# Substitutions in a minibinder against a DNA binding protein

The target is a DNA binding protein.

Target sequence: MPINLKIRKNEADKPKVKEIQDGYFFKRHNDVRIIRELESGVCCTIDLSDLSIRYYVNMQELKKMLSDWGSEVEIIRPKQANVNIGFEWRDAK

Starting binder sequence: PARELERLFDRLIRQFPPEYRGYIREIMRAWRHERREYERLGRRLRREGANEREMRSWYREYRDMFERYAKIAEAMYRKIMREVNA

Co-folded model of the target and the binder:
Amino acid sequence: MPINLKIRKNEADKPKVKEIQDGYFFKRHNDVRIIRELESGVCCTIDLSDLSIRYYVNMQELKKMLSDWGSEVEIIRPKQANVNIGFEWRDAK
Amino acid sequence: PARELERLFDRLIRQFPPEYRGYIREIMRAWRHERREYERLGRRLRREGANEREMRSWYREYRDMFERYAKIAEAMYRKIMREVNA
Repeated sequence: MPINLKIRKNEADKPKVKEIQDGYFFKRHNDVRIIRELESGVCCTIDLSDLSIRYYVNMQELKKMLSDWGSEVEIIRPKQANVNIGFEWRDAK
Repeated sequence: PARELERLFDRLIRQFPPEYRGYIREIMRAWRHERREYERLGRRLRREGANEREMRSWYREYRDMFERYAKIAEAMYRKIMREVNA
């Protein structure tokens, strides 16, 4: 599998929305996105499968949306993610 | 709501200094792409017989998308007015 993001293995401590910052990931259903904070304070999320971007006025607004989704969302710390980038990104997915 | 958001972005492009127009257009492109994705999802949910709760959740997210981009447009507008008036 060219892209392998290991999420929700037997972890004793699950990240919470409050701790989110630049570089974190989240998964909702089959969508996995990386969170980036821009110099202006604007935030975006980038879909790992097609690289599409969604914008948010700031991190607080992004966190509010993730909180509203509740248990549908899994938050992933950068250090708890194992991202393997294959060489067949678009076609393999 | 789509027409209202289009008017907001059109106003921004006319009033922002030319060097910001590329950024505004990229945000508009992202919004239009996200709208198309939500509309496709809505059509799929109806085809698959999604229940009332699922359709209501979809509608809420669709509406929230417009509000989110309106907040971005308003924040940009406020920034322009501060710079013009300074």

All structures and effects on binding described here are computed estimates, plausible but not measured.

## Trial 1: What does R68→A do to the starting binder?

Result: R68→A is predicted to impair binding severely. In helix 3, binder R68 hydrogen-bonds to the backbone of target Y55 and lies against target Y56. Alanine's short side chain can do neither, which may be why the variant cannot be placed reliably on the target.

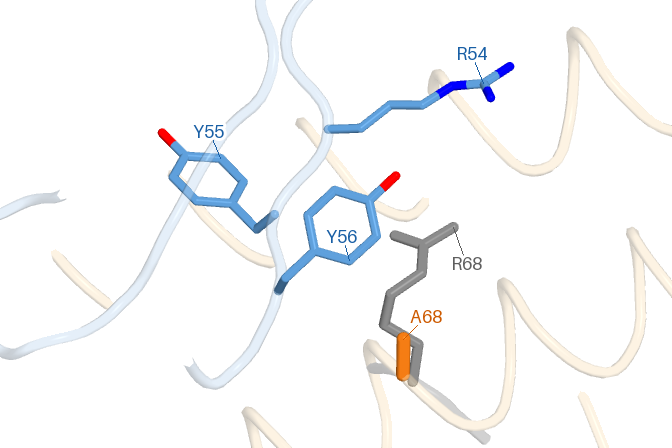
R68→A overlaid on the earlier pose, with the old side chain gray, the new one orange, and target R54, Y55 and Y56 blue. These views use one predicted model apiece and draw its polar contacts as dashes; the text follows the consensus of the predictions, so the two can differ.

## Trial 2: How does F16→L fare in a binder loop?

Result: F16→L comes out far ahead in the prediction and is carried forward. Neither side chain keeps contact with the target, but binder H33 now rests against target S52. The effect is presumably indirect, perhaps through a shift in how the helices sit.

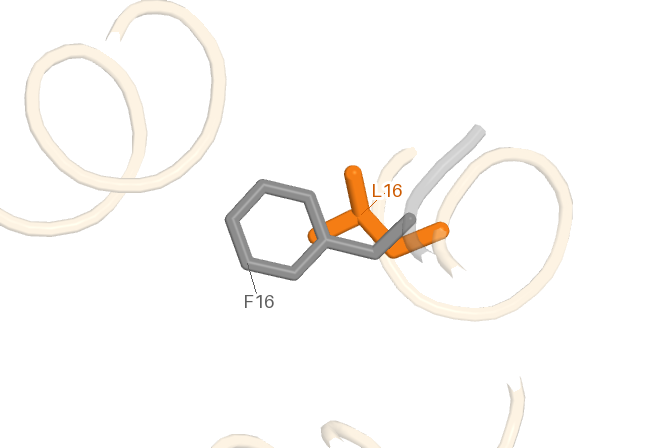
F16→L, with no target residue near enough to draw.

## Trial 3: What happens with E34→V?

Result: E34→V is expected to hurt badly. Binder E34, in helix 2, lies along target R54 and forms a salt bridge with it. Valine offers neither the charge nor the reach, and no convincing complex emerges.

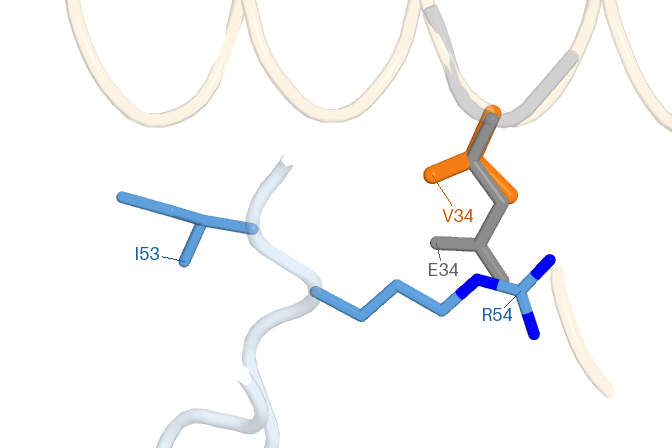
E34→V overlaid on the earlier pose, beside target I53 and R54.

## Trial 4: What is the effect of A30→F?

Result: The prediction puts A30→F far behind the best design so far. Binder A30, in helix 2, sits against target Y55. A phenyl ring probably crowds that spot, and the binder's placement becomes uncertain.

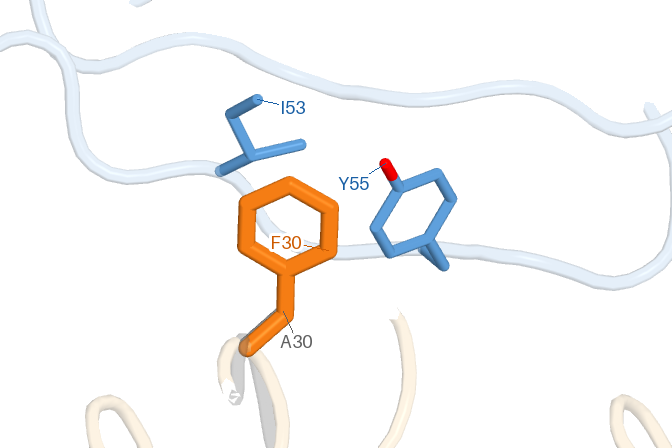
A30→F on the earlier pose, with target I53 and Y55.

## Trial 5: How does the pair E34→Y/Y69→M compare?

Result: Together, E34→Y/Y69→M are predicted to impair binding greatly, leaving no dependable pose. Binder position 34 loses the charge that pairs with target R54. In helix 3, methionine replaces a tyrosine that presses against target Y55 and hydrogen-bonds to its backbone. Either loss could be responsible.

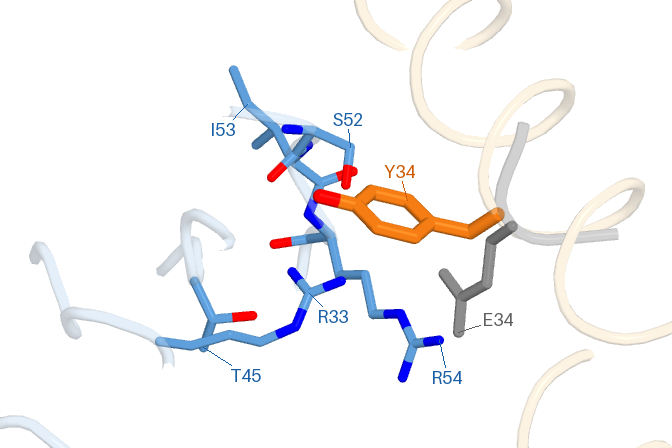
E34→Y on the earlier pose, near target R33, T45, S52, I53 and R54.

## Trial 6: What about H33→Y/R68→Y?

Result: H33→Y/R68→Y comes out far behind in the prediction, with no clear docking arrangement. Binder H33, in helix 2, meets target S52, while binder R68 reaches target Y56 and the Y55 backbone. Tyrosine may be too bulky for the first role or too rigid for the second, but the trial cannot separate them.

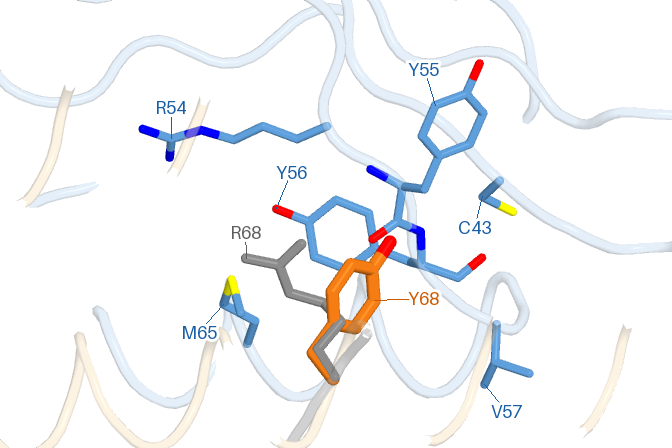
R68→Y on the earlier pose, among target residues including Y55, Y56 and V57.

## Trial 7: What follows from E26→M/E34→D?

Result: E26→M/E34→D is expected to hurt substantially, and the binder finds no settled position. In helix 2, binder E26 only grazes target I53 and Y55, whereas binder E34 pairs with target R54. Aspartate keeps the charge but may be too short, though methionine could also contribute.

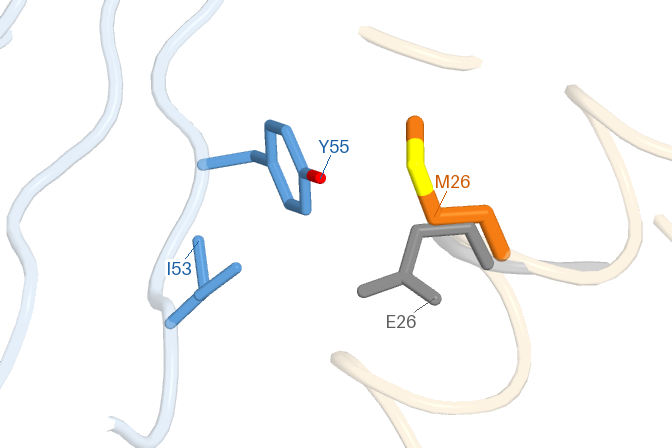
E26→M on the earlier pose, next to target I53 and Y55.

## Trial 8: How does the binder respond to E37→I?

Result: E37→I is predicted to impair binding sharply. Binder E37, in helix 2, forms a salt bridge with target R54, although it also lies near the like charges of target D47 and D50. Isoleucine yields no reliable pose, perhaps because a hydrophobic group suits this charged patch poorly.

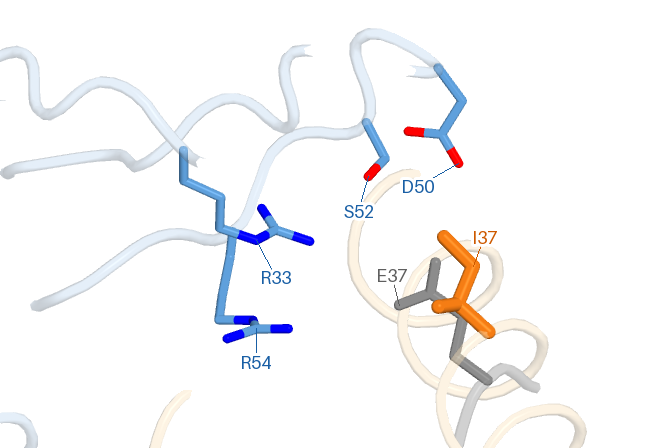
E37→I with target R33, D50, S52 and R54.

## Trial 9: What does E61→I change?

Result: In the prediction, E61→I falls far behind. Binder E61, in helix 3, makes a salt bridge to target R28 and a hydrogen bond to target W69. Isoleucine can supply neither, a likely reason the complex becomes poorly defined.

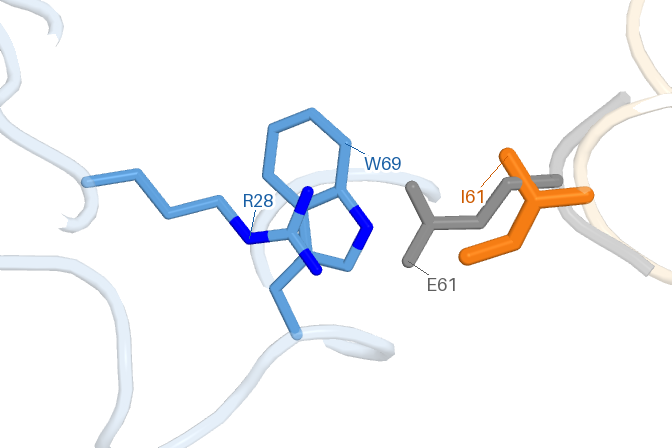
E61→I on the earlier pose, beside target R28 and W69.

## Trial 10: Where does E37→D land?

Result: E37→D is expected to make little difference and is not kept. The shorter aspartate only brushes target R54, so the salt bridge from this position appears dispensable. Set beside the isoleucine variant, this suggests that staying acidic, or at least polar, matters more here.

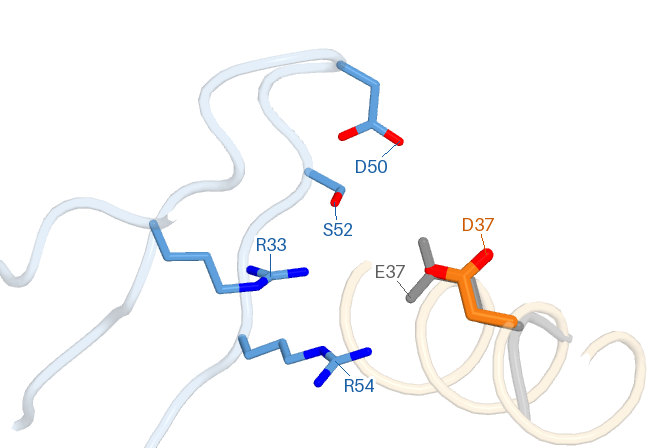
E37→D with target R33, D50, S52 and R54.

## Trial 11: What comes of D64→E?

Result: D64→E is predicted to impair binding markedly. Binder D64, in helix 3, has no lasting contact with the target. Glutamate carries the same charge farther out and comes close to target D68, so repulsion is a plausible cause.

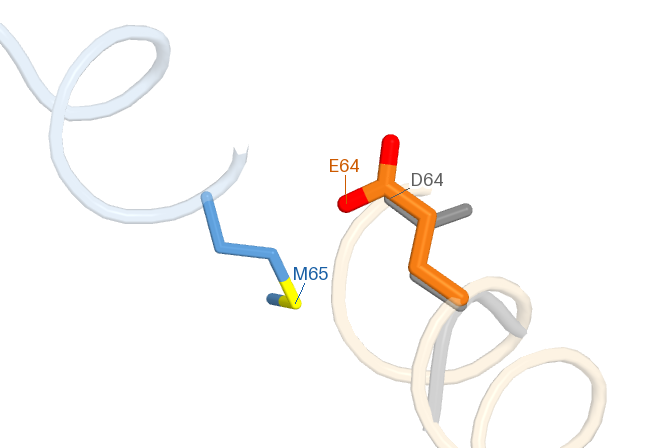
D64→E shown with target M65.

## Trial 12: How does E34→Q fare?

Result: E34→Q is expected to hurt greatly, and no trustworthy pose remains. Glutamine is about the size of glutamate but cannot form a salt bridge with target R54. This points to the negative charge as a key feature of binder position 34.

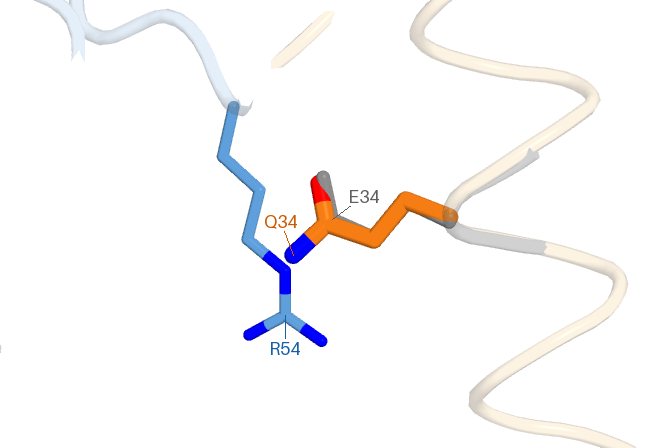
E34→Q on the earlier pose, next to target R54.

## Trial 13: What happens with I27→L/R63→G?

Result: I27→L/R63→G ends up far behind in the prediction, with its placement unresolved. Binder I27, in helix 2, nestles against target Y55, and leucine may fit differently. Binder R63 has no stable target contact, but glycine could loosen helix 3. Neither substitution is tested alone.

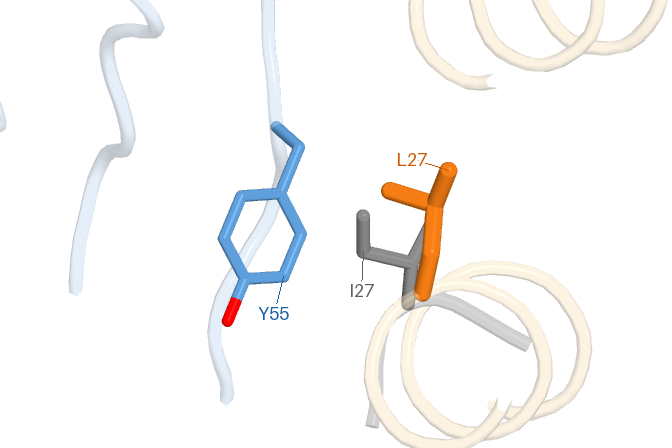
I27→L beside target Y55.

## Trial 14: What is the effect of E34→R?

Result: E34→R is predicted to impair binding severely, giving no convincing complex. It puts a positive charge where the binder's glutamate pairs with the positive target R54. Every variant tried here is consistent with a need for both glutamate's charge and its length.

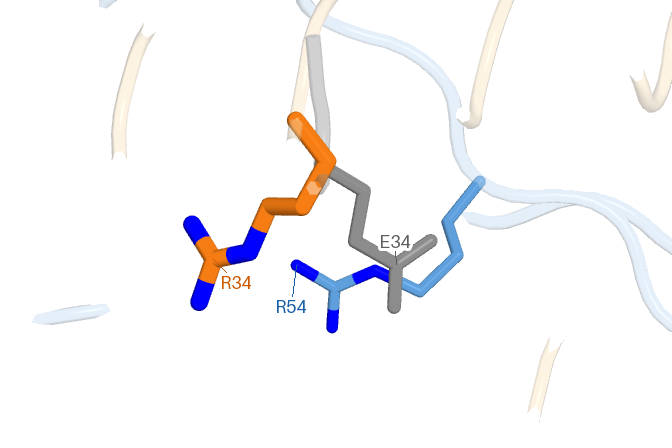
E34→R beside target R54.

## Trial 15: What does Y23→P do?

Result: The prediction leaves Y23→P far behind. Binder Y23 lightly touches target L38, S40 and V42, and proline keeps none of these contacts. Since they are so light, distortion of helix 2 by proline may also play a part.

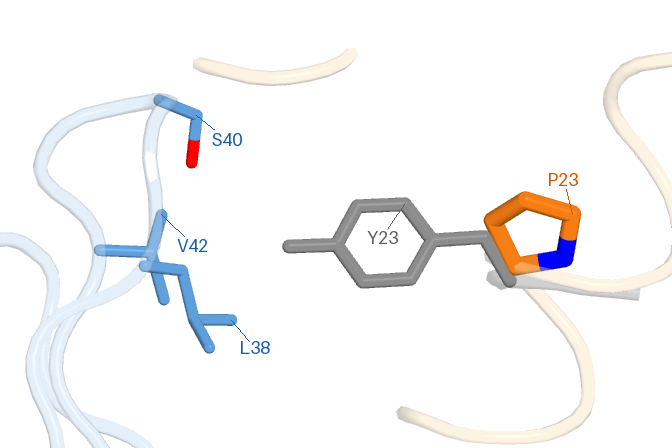
Y23→P with target L38, S40 and V42.

## Trial 16: How does I72→V compare?

Result: I72→V is predicted to improve binding greatly and joins F16→L in the best design so far. Like isoleucine, valine in helix 3 sits against target Y55, Y56 and V57. Binder M76 now meets target V42 and binder K79 meets target S40, while binder K71 loses its salt bridge to target E61. The smaller side chain may let the end of the helix settle closer.

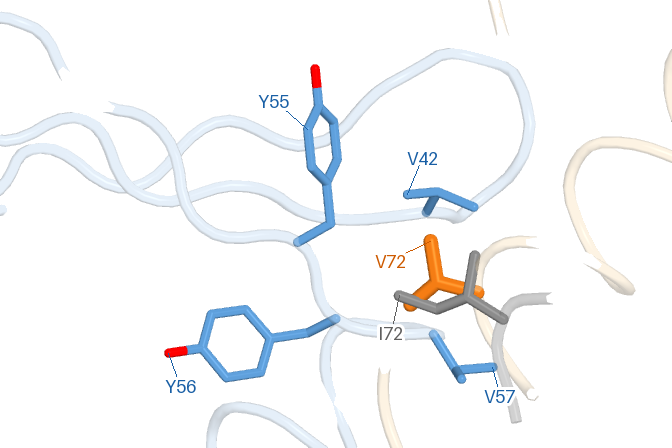
I72→V with target V42, Y55, Y56 and V57.

## Trial 17: What about R35→L?

Result: R35→L is expected to hurt badly, and the pose becomes uncertain. Binder R35, in helix 2, makes no persistent contact with the target, so the contacts do not explain this outcome.

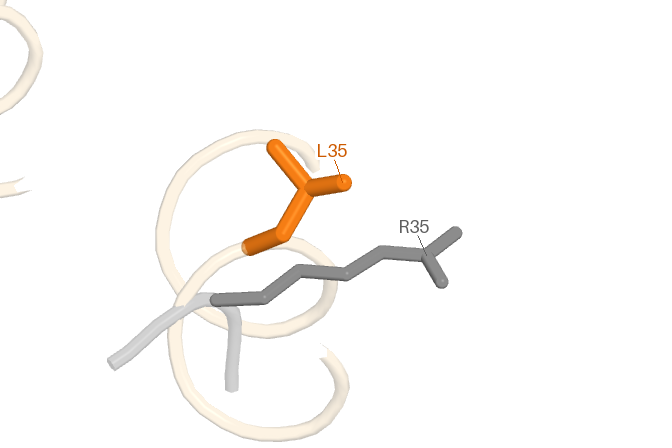
R35→L on the earlier pose, with no target residue near enough to draw.

## Trial 18: What follows from Y69→V?

Result: Y69→V comes out far behind in the prediction, without a well-defined complex. Binder Y69 both leans on target Y55 and hydrogen-bonds to its backbone. Valine has no ring or hydroxyl, so it probably gives up both interactions.

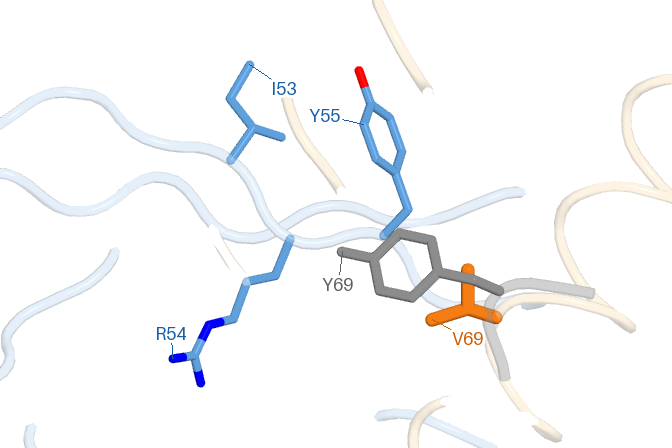
Y69→V on the earlier pose, near target I53, R54 and Y55.

## Trial 19: How does the pair E67→P/M76→I fare?

Result: E67→P/M76→I is expected to help, and both helix 3 substitutions are kept. Binder position 67 has no consistent target contact before or after, and I76 only skims target V42, which M76 rests against. Elsewhere, binder E26 gains a hydrogen bond to target Y55, and binder K71 regains its salt bridge to target E61. Proline usually strains a helix, but a small repositioning may be useful here. Neither substitution can be credited alone.

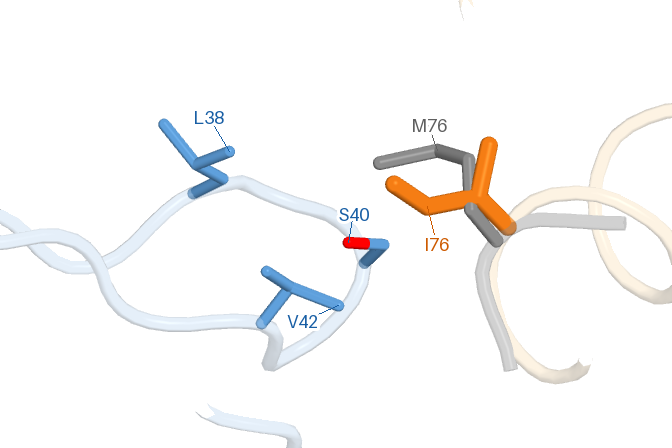
M76→I with target L38, S40 and V42.

## Which design is best overall?

The design carrying F16→L/E67→P/I72→V/M76→I comes out far ahead of the start in the prediction, and its interface is modelled with confidence.

Final binder sequence: PARELERLFDRLIRQLPPEYRGYIREIMRAWRHERREYERLGRRLRREGANEREMRSWYREYRDMFPRYAKVAEAIYRKIMREVNA

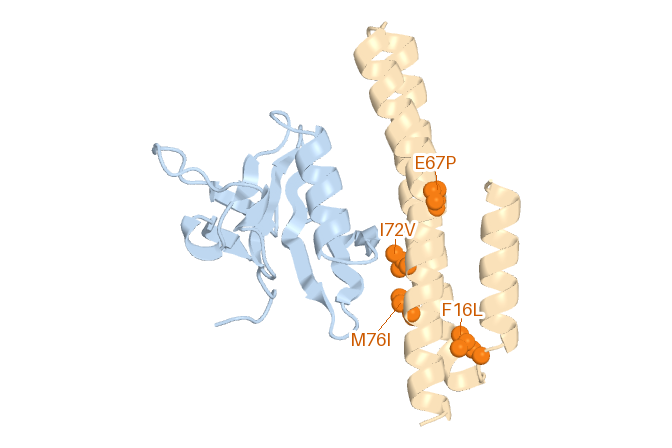
The final complex, with the target pale blue, the binder pale orange, and side chains that differ from the start as orange spheres.

## What does this target want from a binder?

The predictions favor a binder whose helices 2 and 3 close around target R54, Y55 and Y56. Binder I27 and a small A30 give nonpolar contact with target Y55, and binder E26 adds a hydrogen bond to it. Arginine at binder position 68 and tyrosine at 69 combine packing with hydrogen bonds to the backbone of the same target residue. At binder position 72, valine is favored over the larger isoleucine, and away from the interface, leucine is favored over phenylalanine at 16.

Around this center, the predictions favor complementary charges: binder E34 for target R54, binder E61 for target R28, and either acid at binder position 37. Binder K71 pairs with target E61, though that bridge appears optional.

The predictions argue against replacing binder E34, even with a similar residue, adding a bulky ring at 30, shortening 68 or 69, or putting isoleucine at 37 or 61. They also disfavor proline at binder position 23, leucine at 35, and a longer acid at 64 that approaches target D68.